# Designing a minibinder against a PAS domain-containing protein

How do you bind a surface where aromatic and aliphatic side chains sit among charged and polar ones? Covering the greasy parts also strips water from their neighbours, which then need new hydrogen-bonding partners. That is the problem at this site on a PAS domain-containing protein from a Gammaproteobacteria bacterium.

Target sequence: MSKAEFNNKNLQILRERAELAMTKKSKSIEERSQLSWEETQRLLHELDVYRVELEMQNEELRKTQEELEEALDKYTDLYDYAPVGYLIVQSYGIISSANITAGIILGESRADLVGTSIQTYIAKQSQDEFYKLRRAVERKAGIQSCEIMMKRKGDASFRSRVDCIAVPGEDGSTACRVAFCGTNPVTF

Starting binder, 67 residues: SREELKRRIIDAMREKLGIDPDSLEEMLDGIDDEDLLERILELVESASPTGTYFAVMDMVRDLVAAN

In silico complex, binder last:
Amino acid sequence: MSKAEFNNKNLQILRERAELAMTKKSKSIEERSQLSWEETQRLLHELDVYRVELEMQNEELRKTQEELEEALDKYTDLYDYAPVGYLIVQSYGIISSANITAGIILGESRADLVGTSIQTYIAKQSQDEFYKLRRAVERKAGIQSCEIMMKRKGDASFRSRVDCIAVPGEDGSTACRVAFCGTNPVTF
Amino acid sequence: SREELKRRIIDAMREKLGIDPDSLEEMLDGIDDEDLLERILELVESASPTGTYFAVMDMVRDLVAAN
Repeated sequence: MSKAEFNNKNLQILRERAELAMTKKSKSIEERSQLSWEETQRLLHELDVYRVELEMQNEELRKTQEELEEALDKYTDLYDYAPVGYLIVQSYGIISSANITAGIILGESRADLVGTSIQTYIAKQSQDEFYKLRRAVERKAGIQSCEIMMKRKGDASFRSRVDCIAVPGEDGSTACRVAFCGTNPVTF
Repeated sequence: SREELKRRIIDAMREKLGIDPDSLEEMLDGIDDEDLLERILELVESASPTGTYFAVMDMVRDLVAAN
């Protein structure tokens, strides 16, 4: 079904429902057929005014929808395709959120990252250092940073500067928003 | 003794997870309660070999904070 055919079908359904509602509330046919010429002209004018008003409302809705789509596209570009990876790390080291760039850097889709421990992507020699960073974020305001060895799925380790800030956690605890870079420029 | 318990906790963490647990050593230095140290040792010894360092450390931290 094309987009135009789908819209026409929806309009027909709406018309049928409106006609049914009017039938339930309509005066008798005899009362309606007694309209004077002046009453008919007034009603025709009122219908024209309503038509213009509906056209204006439909245009305003269209413009508002376009503005929303543009804002969503801008948000996607700024967050999902930022040149750095972003993660939200909850209690016990569980990833609850990731942008697309984080997935590119770590060699996983964002869907596969979420629910996994960030420990998987941190080399053993750096895991205690990242734990200390998480504790520092709970105690200190502002951005906390360290350099650690990270690893891609099934790949060699790479060194990264990691920047963390506290955010509200899912269970009332403190979570970390983590920013990190890969060894190569991220190209989209 | 307390020092023996602390040593056993650190040794268990190294054996189970293969990680040098400097943060755990610092946490244990502030604990004098032998009953708490025994509970920490039981928690670390019961951790699965496939458990994560972050999960075990957060569980130990929660246990210490509760006491």

All structures and binding outcomes here are computed, not measured. Each candidate is built from and compared with the parent, meaning the best design so far. Substitutions are always in the binder.

## Thr52Ser + Tyr53Gln

Predicted affinity is lower with Thr52Ser + Tyr53Gln. In the parent, loop residue Thr52 touches target Gln119, while Tyr53 on helix 4 lies against target Gln127 and hydrogen-bonds to target Asp128. Glutamine may replace that ring poorly, but the candidate has no reliable pose, and neither substitution is tested alone.

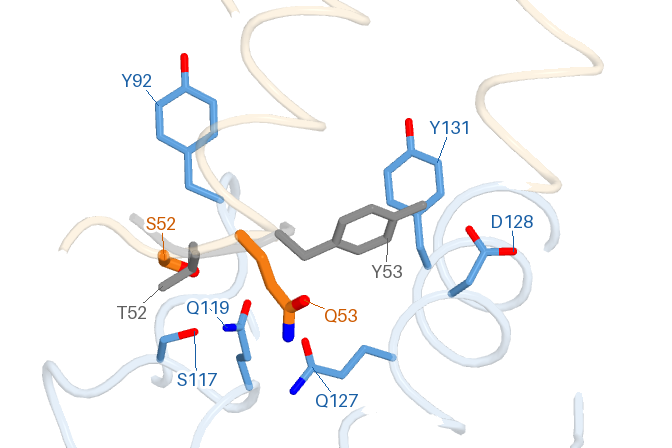
Tyr53Gln and Thr52Ser overlaid on the parent's pose, with old side chains gray, new ones orange and target residues, including Gln119, Gln127 and Asp128, blue. The close-ups each come from a single predicted structure, whose polar contacts are dashed; a bond that most other predictions lack is treated as absent in the text.

## Ser23Arg + Phe54Ser

Ser23Arg + Phe54Ser is predicted to diminish binding sharply. Ser23 on helix 2 normally hydrogen-bonds to target Asp128, and Phe54 on helix 4 nestles among the target's Ile118, Ile122, Phe130 and Tyr131. The new arrangement is uncertain, but serine would leave that hydrophobic pocket largely empty, and arginine may crowd a close polar contact.

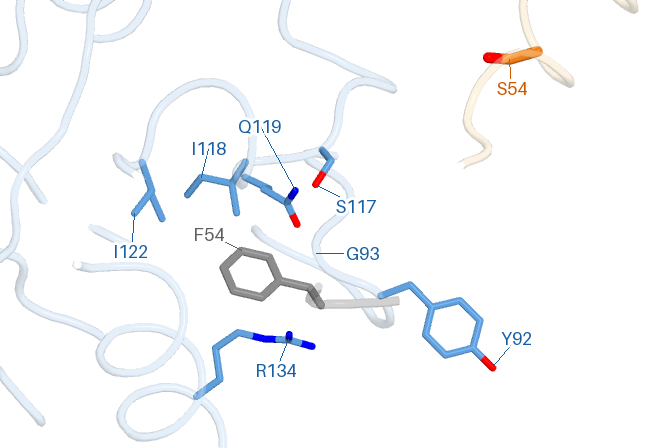
Phe54Ser on the parent's pose, near target Ile118, Gln119 and Ile122.

## Thr52Lys + Asp58Val

Thr52Lys + Asp58Val gives far lower predicted affinity, with no dependable placement of the binder. The parent's Asp58, on helix 4, hydrogen-bonds to the backbone of target Tyr92 and forms salt bridges with target Arg134 and Arg135. Valine can do neither, and lysine adds positive charge that this site may disfavor.

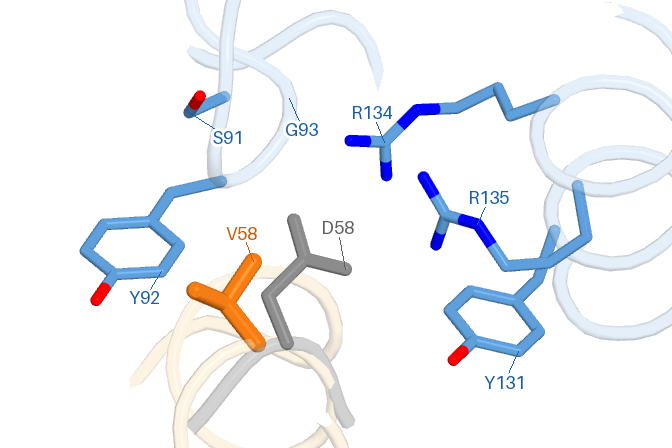
Asp58Val on the parent's pose, with target Tyr92, Arg134 and Arg135.

## Thr52Leu + Phe54Ser

With Thr52Leu + Phe54Ser, predicted affinity is much lower. No trustworthy complex emerges, but a larger hydrophobic residue beside target Gln119 apparently cannot replace the pocket-filling ring. Phe54Ser has now fared badly with different partners, making it the likelier cause.

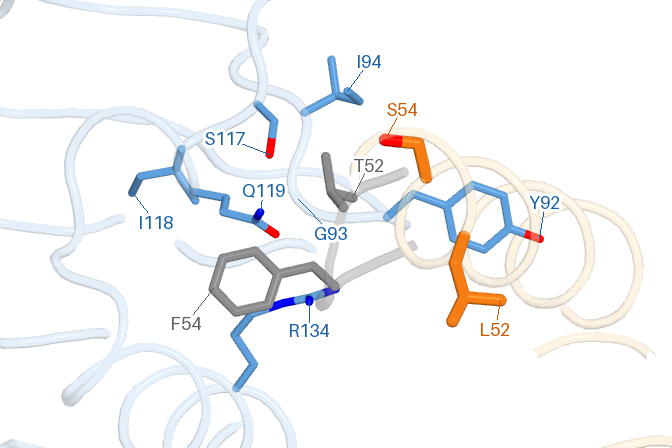
Phe54Ser and Thr52Leu on the parent's pose, beside target Ile118 and Gln119.

## Gly30Glu + Arg61Phe

Gly30Glu + Arg61Phe is predicted to diminish binding greatly, and its pose is unresolved. Arg61 on helix 4 pairs with target Glu138 but also lies against the like-charged target Arg135; phenylalanine would remove both attraction and repulsion. Gly30 on helix 2 has no consistent target contact, so any effect there might involve the binder's own packing.

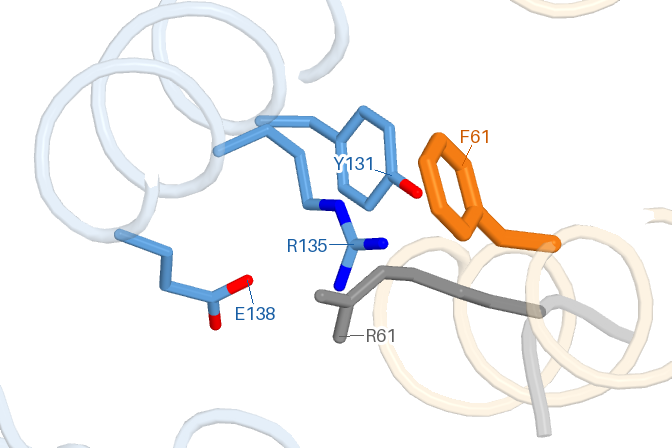
Arg61Phe with target Tyr131, Arg135 and Glu138.

## Asp20Glu + Met59Arg

Predicted affinity is higher with Asp20Glu + Met59Arg, which replaces the starting design as parent. Loop position 20 still only grazes target Asp128, and Arg59 on helix 4 rests on target Tyr92 as methionine did. Backbone hydrogen bonds appear between binder Leu17 and target Lys124, and between binder Phe54 and target Gln119. The binder may sit a little differently, since the local contacts do not explain the gain.

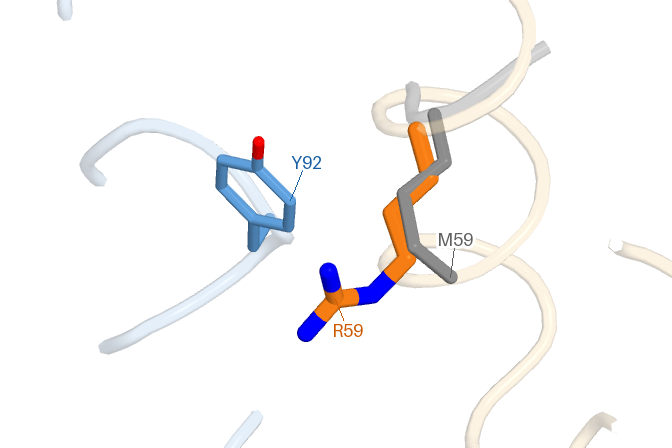
Met59Arg beside target Tyr92.

## Ile19Gly + Arg59Met

Ile19Gly + Arg59Met has lower predicted affinity than the new parent. Glycine gives up the loop's contact with target Gln127 and probably adds flexibility. The restored methionine still meets target Tyr92, although binder Ala55 loses its packing there. Either substitution could contribute.

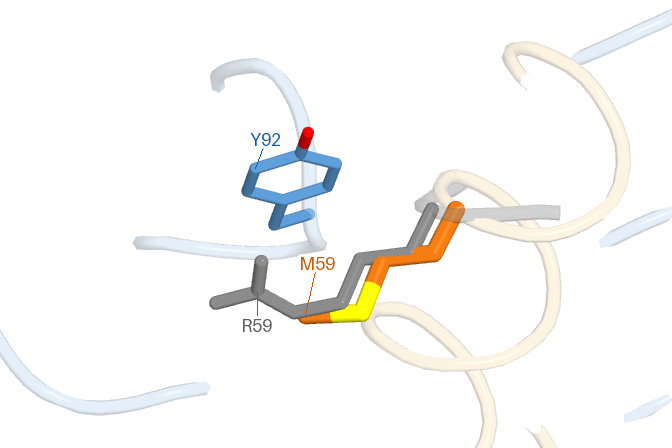
Arg59Met beside target Tyr92.

## Phe54Arg + Met57Glu

For Phe54Arg + Met57Glu, predicted affinity is far lower. In the parent, Phe54 fills the pocket while Met57, a helical turn away, leans on target Tyr131. The candidate cannot be placed with confidence, plausibly because burying charges on this nonpolar patch costs too much lost hydration.

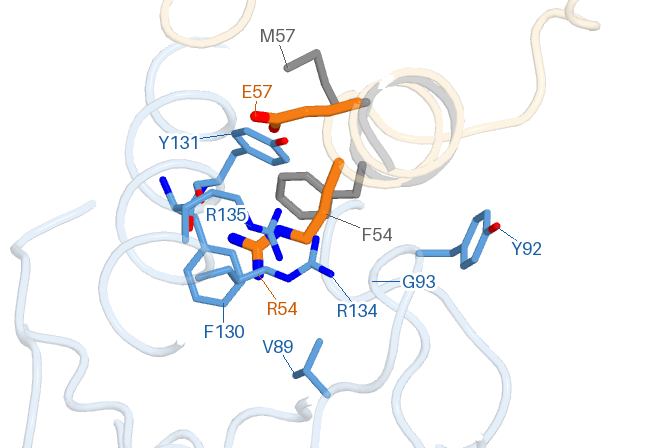
Phe54Arg and Met57Glu on the parent's pose, near target Phe130, Tyr131 and Arg134.

## Pro21Lys + Asp58Tyr

Pro21Lys + Asp58Tyr is predicted to diminish binding severely, leaving the new contacts uncertain. Pro21 only brushes target Asp128, though it may stiffen its loop. Tyrosine at 58 is bulky and neutral, so it would forfeit the salt bridges to target Arg134 and Arg135.

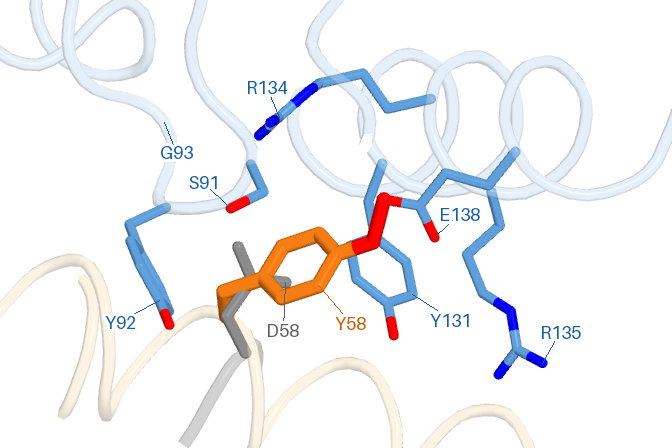
Asp58Tyr among target Tyr92, Tyr131, Arg134 and Arg135.

## Leu17Phe + Arg61Phe

Leu17Phe + Arg61Phe is predicted to boost binding, and both substitutions are carried forward. Position 17 on helix 1 keeps its backbone hydrogen bond with target Lys124. Phe61 loses the salt bridge to target Glu138 but lies against target Arg135 without charge repulsion. New backbone hydrogen bonds link binder Asp22 with target Asp128, and binder Met57 with target Tyr131.

This casts suspicion on Gly30Glu for the earlier Arg61Phe result, although the parents differ too.

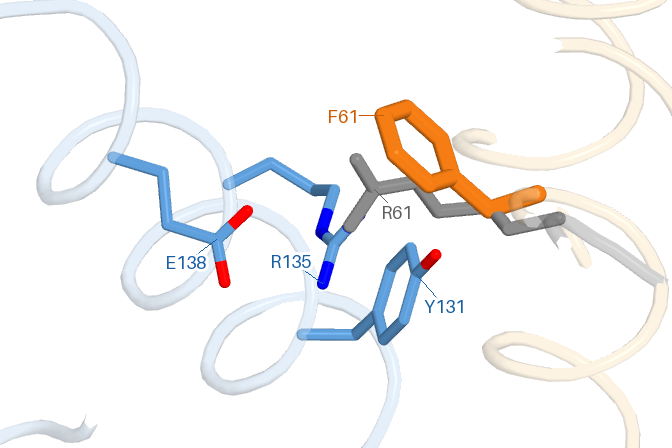
Arg61Phe near target Tyr131, Arg135 and Glu138.

## Met27Glu + Thr52Gly

Met27Glu + Thr52Gly yields higher predicted affinity and becomes the parent. On helix 2, position 27 trades a faint contact with target Tyr131 for one with target Arg139, whose charge suits glutamate. Gly52 scarcely reaches target Gln119, but neighbouring binder Gly51 gains a backbone hydrogen bond to it, perhaps because the loop can bend differently.

Binder Asp58 also gains a backbone hydrogen bond with target Tyr131 while losing its bridge to target Arg135, and binder Ser23 shifts its packing from target Tyr131 to Lys132. Neither substitution can be credited alone.

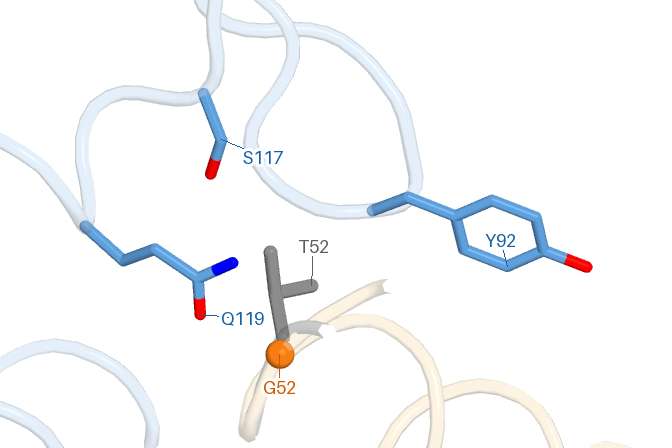
Thr52Gly with target Tyr92, Ser117 and Gln119.

## Asp22Leu + Ala55Leu

Asp22Leu + Ala55Leu leaves predicted affinity essentially unchanged, so the parent stays. Leu22 on helix 2 keeps the backbone hydrogen bond with target Asp128 while removing a like-charge pairing, and Leu55 on helix 4 makes fuller contact with target Tyr92. Both look helpful, so the contacts leave this result unexplained.

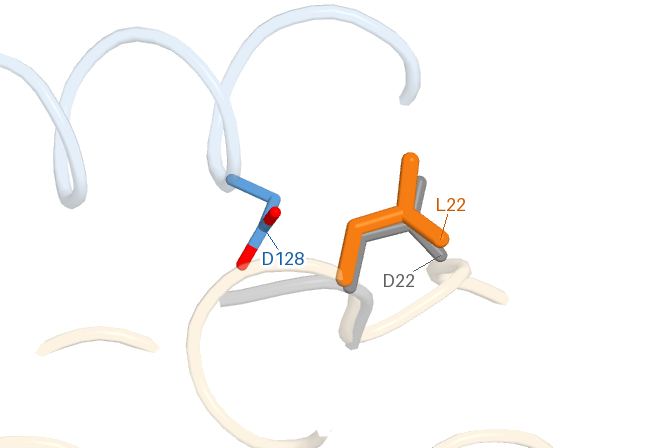
Asp22Leu beside target Asp128.

## Ser23Arg + Met57Phe

Predicted affinity is much lower with Ser23Arg + Met57Phe, and no convincing pose is found. The parent's small Ser23 fits against target Asp128 and Lys132, while flexible Met57 adjoins target Tyr131. A long cation or a rigid ring may not fit these spaces.

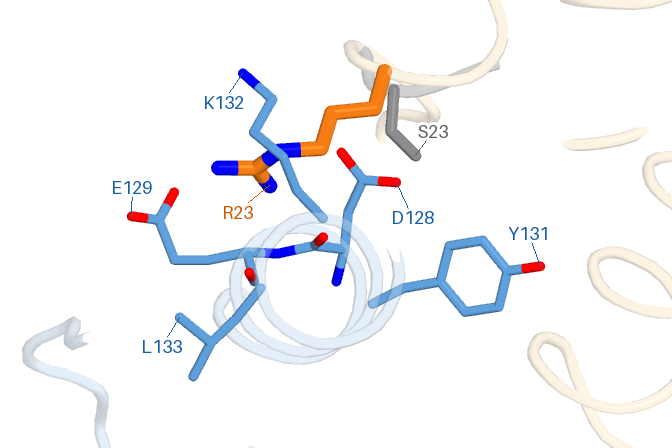
Ser23Arg on the parent's pose, near target Asp128, Tyr131 and Lys132.

## Phe54Asp + Met57Arg

Phe54Asp + Met57Arg is predicted to diminish binding steeply. Asp54 hydrogen-bonds to target Gln119 and pairs with target Arg134, and Arg57 retains the contacts with target Tyr131. However, position 54 no longer touches the target's Ile118, Ile122 or Phe130, and binder Glu26 loses its salt bridge to target Lys132. New polar contacts seem poor compensation for a vacated pocket.

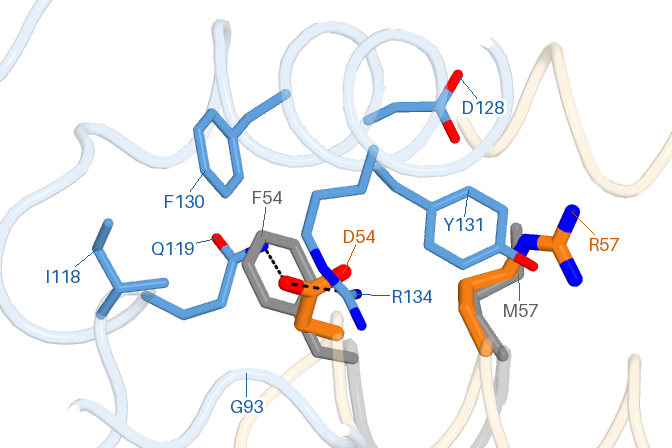
Phe54Asp and Met57Arg with target Gln119, Phe130, Tyr131 and Arg134.

## Phe17Tyr + Asp58Gln

With Phe17Tyr + Asp58Gln, predicted affinity is far lower. Tyr17 preserves the backbone bond with target Lys124. Gln58 still touches target Tyr92, but loses the hydrogen bonds to its backbone and to target Tyr131, and the salt bridge with target Arg134 becomes a hydrogen bond. Those losses suggest position 58 is mainly responsible.

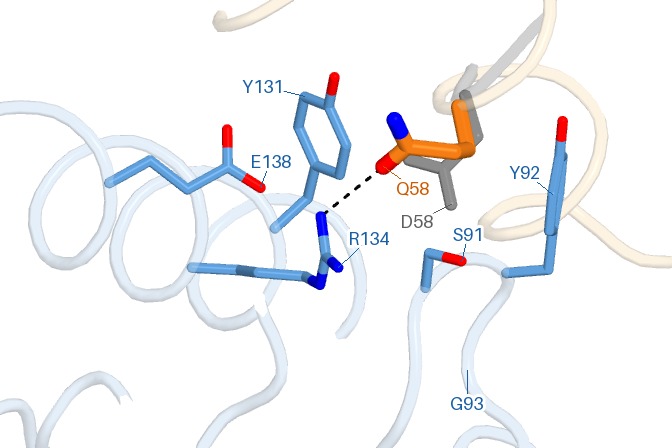
Asp58Gln with target Tyr92, Tyr131 and Arg134.

## The resulting design and what the target wants

The best design carries Leu17Phe + Asp20Glu + Met27Glu + Thr52Gly + Met59Arg + Arg61Phe. Its predicted affinity is far higher than the starting binder's, and its interface is modelled with confidence.

Final sequence: SREELKRRIIDAMREKFGIEPDSLEEELDGIDDEDLLERILELVESASPTGGYFAVMDRVFDLVAAN

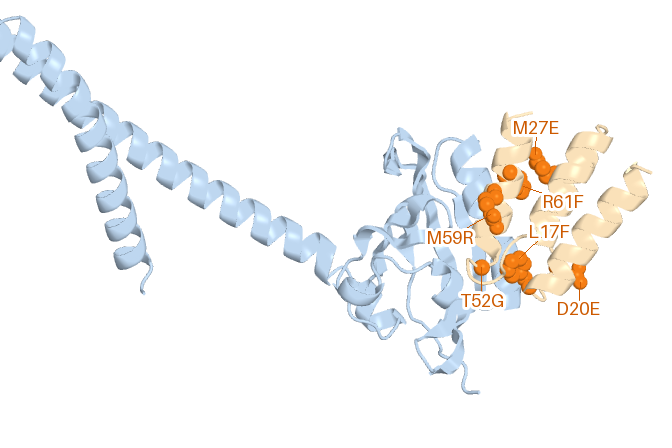
The final complex, with the target pale blue, the binder pale orange and side chains that differ from the start as orange spheres.

The predictions favor an aromatic ring at binder position 54, within the target's Ile118, Ile122, Phe130 and Tyr131 pocket, and a short acid at 58, facing target Tyr92, Tyr131 and Arg134. Every candidate replacing either has far lower predicted affinity, though each carries a second substitution.

Around those anchors, they favor keeping the binder's hydrophobic Ile19 and Met57, along with small Ser23 and aromatic Tyr53, which both hydrogen-bond to target Asp128. The modelled gains come from paired changes around this core, including glycine at 52 near target Gln119 and a neutral ring at 61 against target Arg135.

The changes to avoid, on these predictions, are shrinking or charging position 54, neutralizing 58, putting arginine at 23 and, more tentatively, replacing Met57 or Gly30.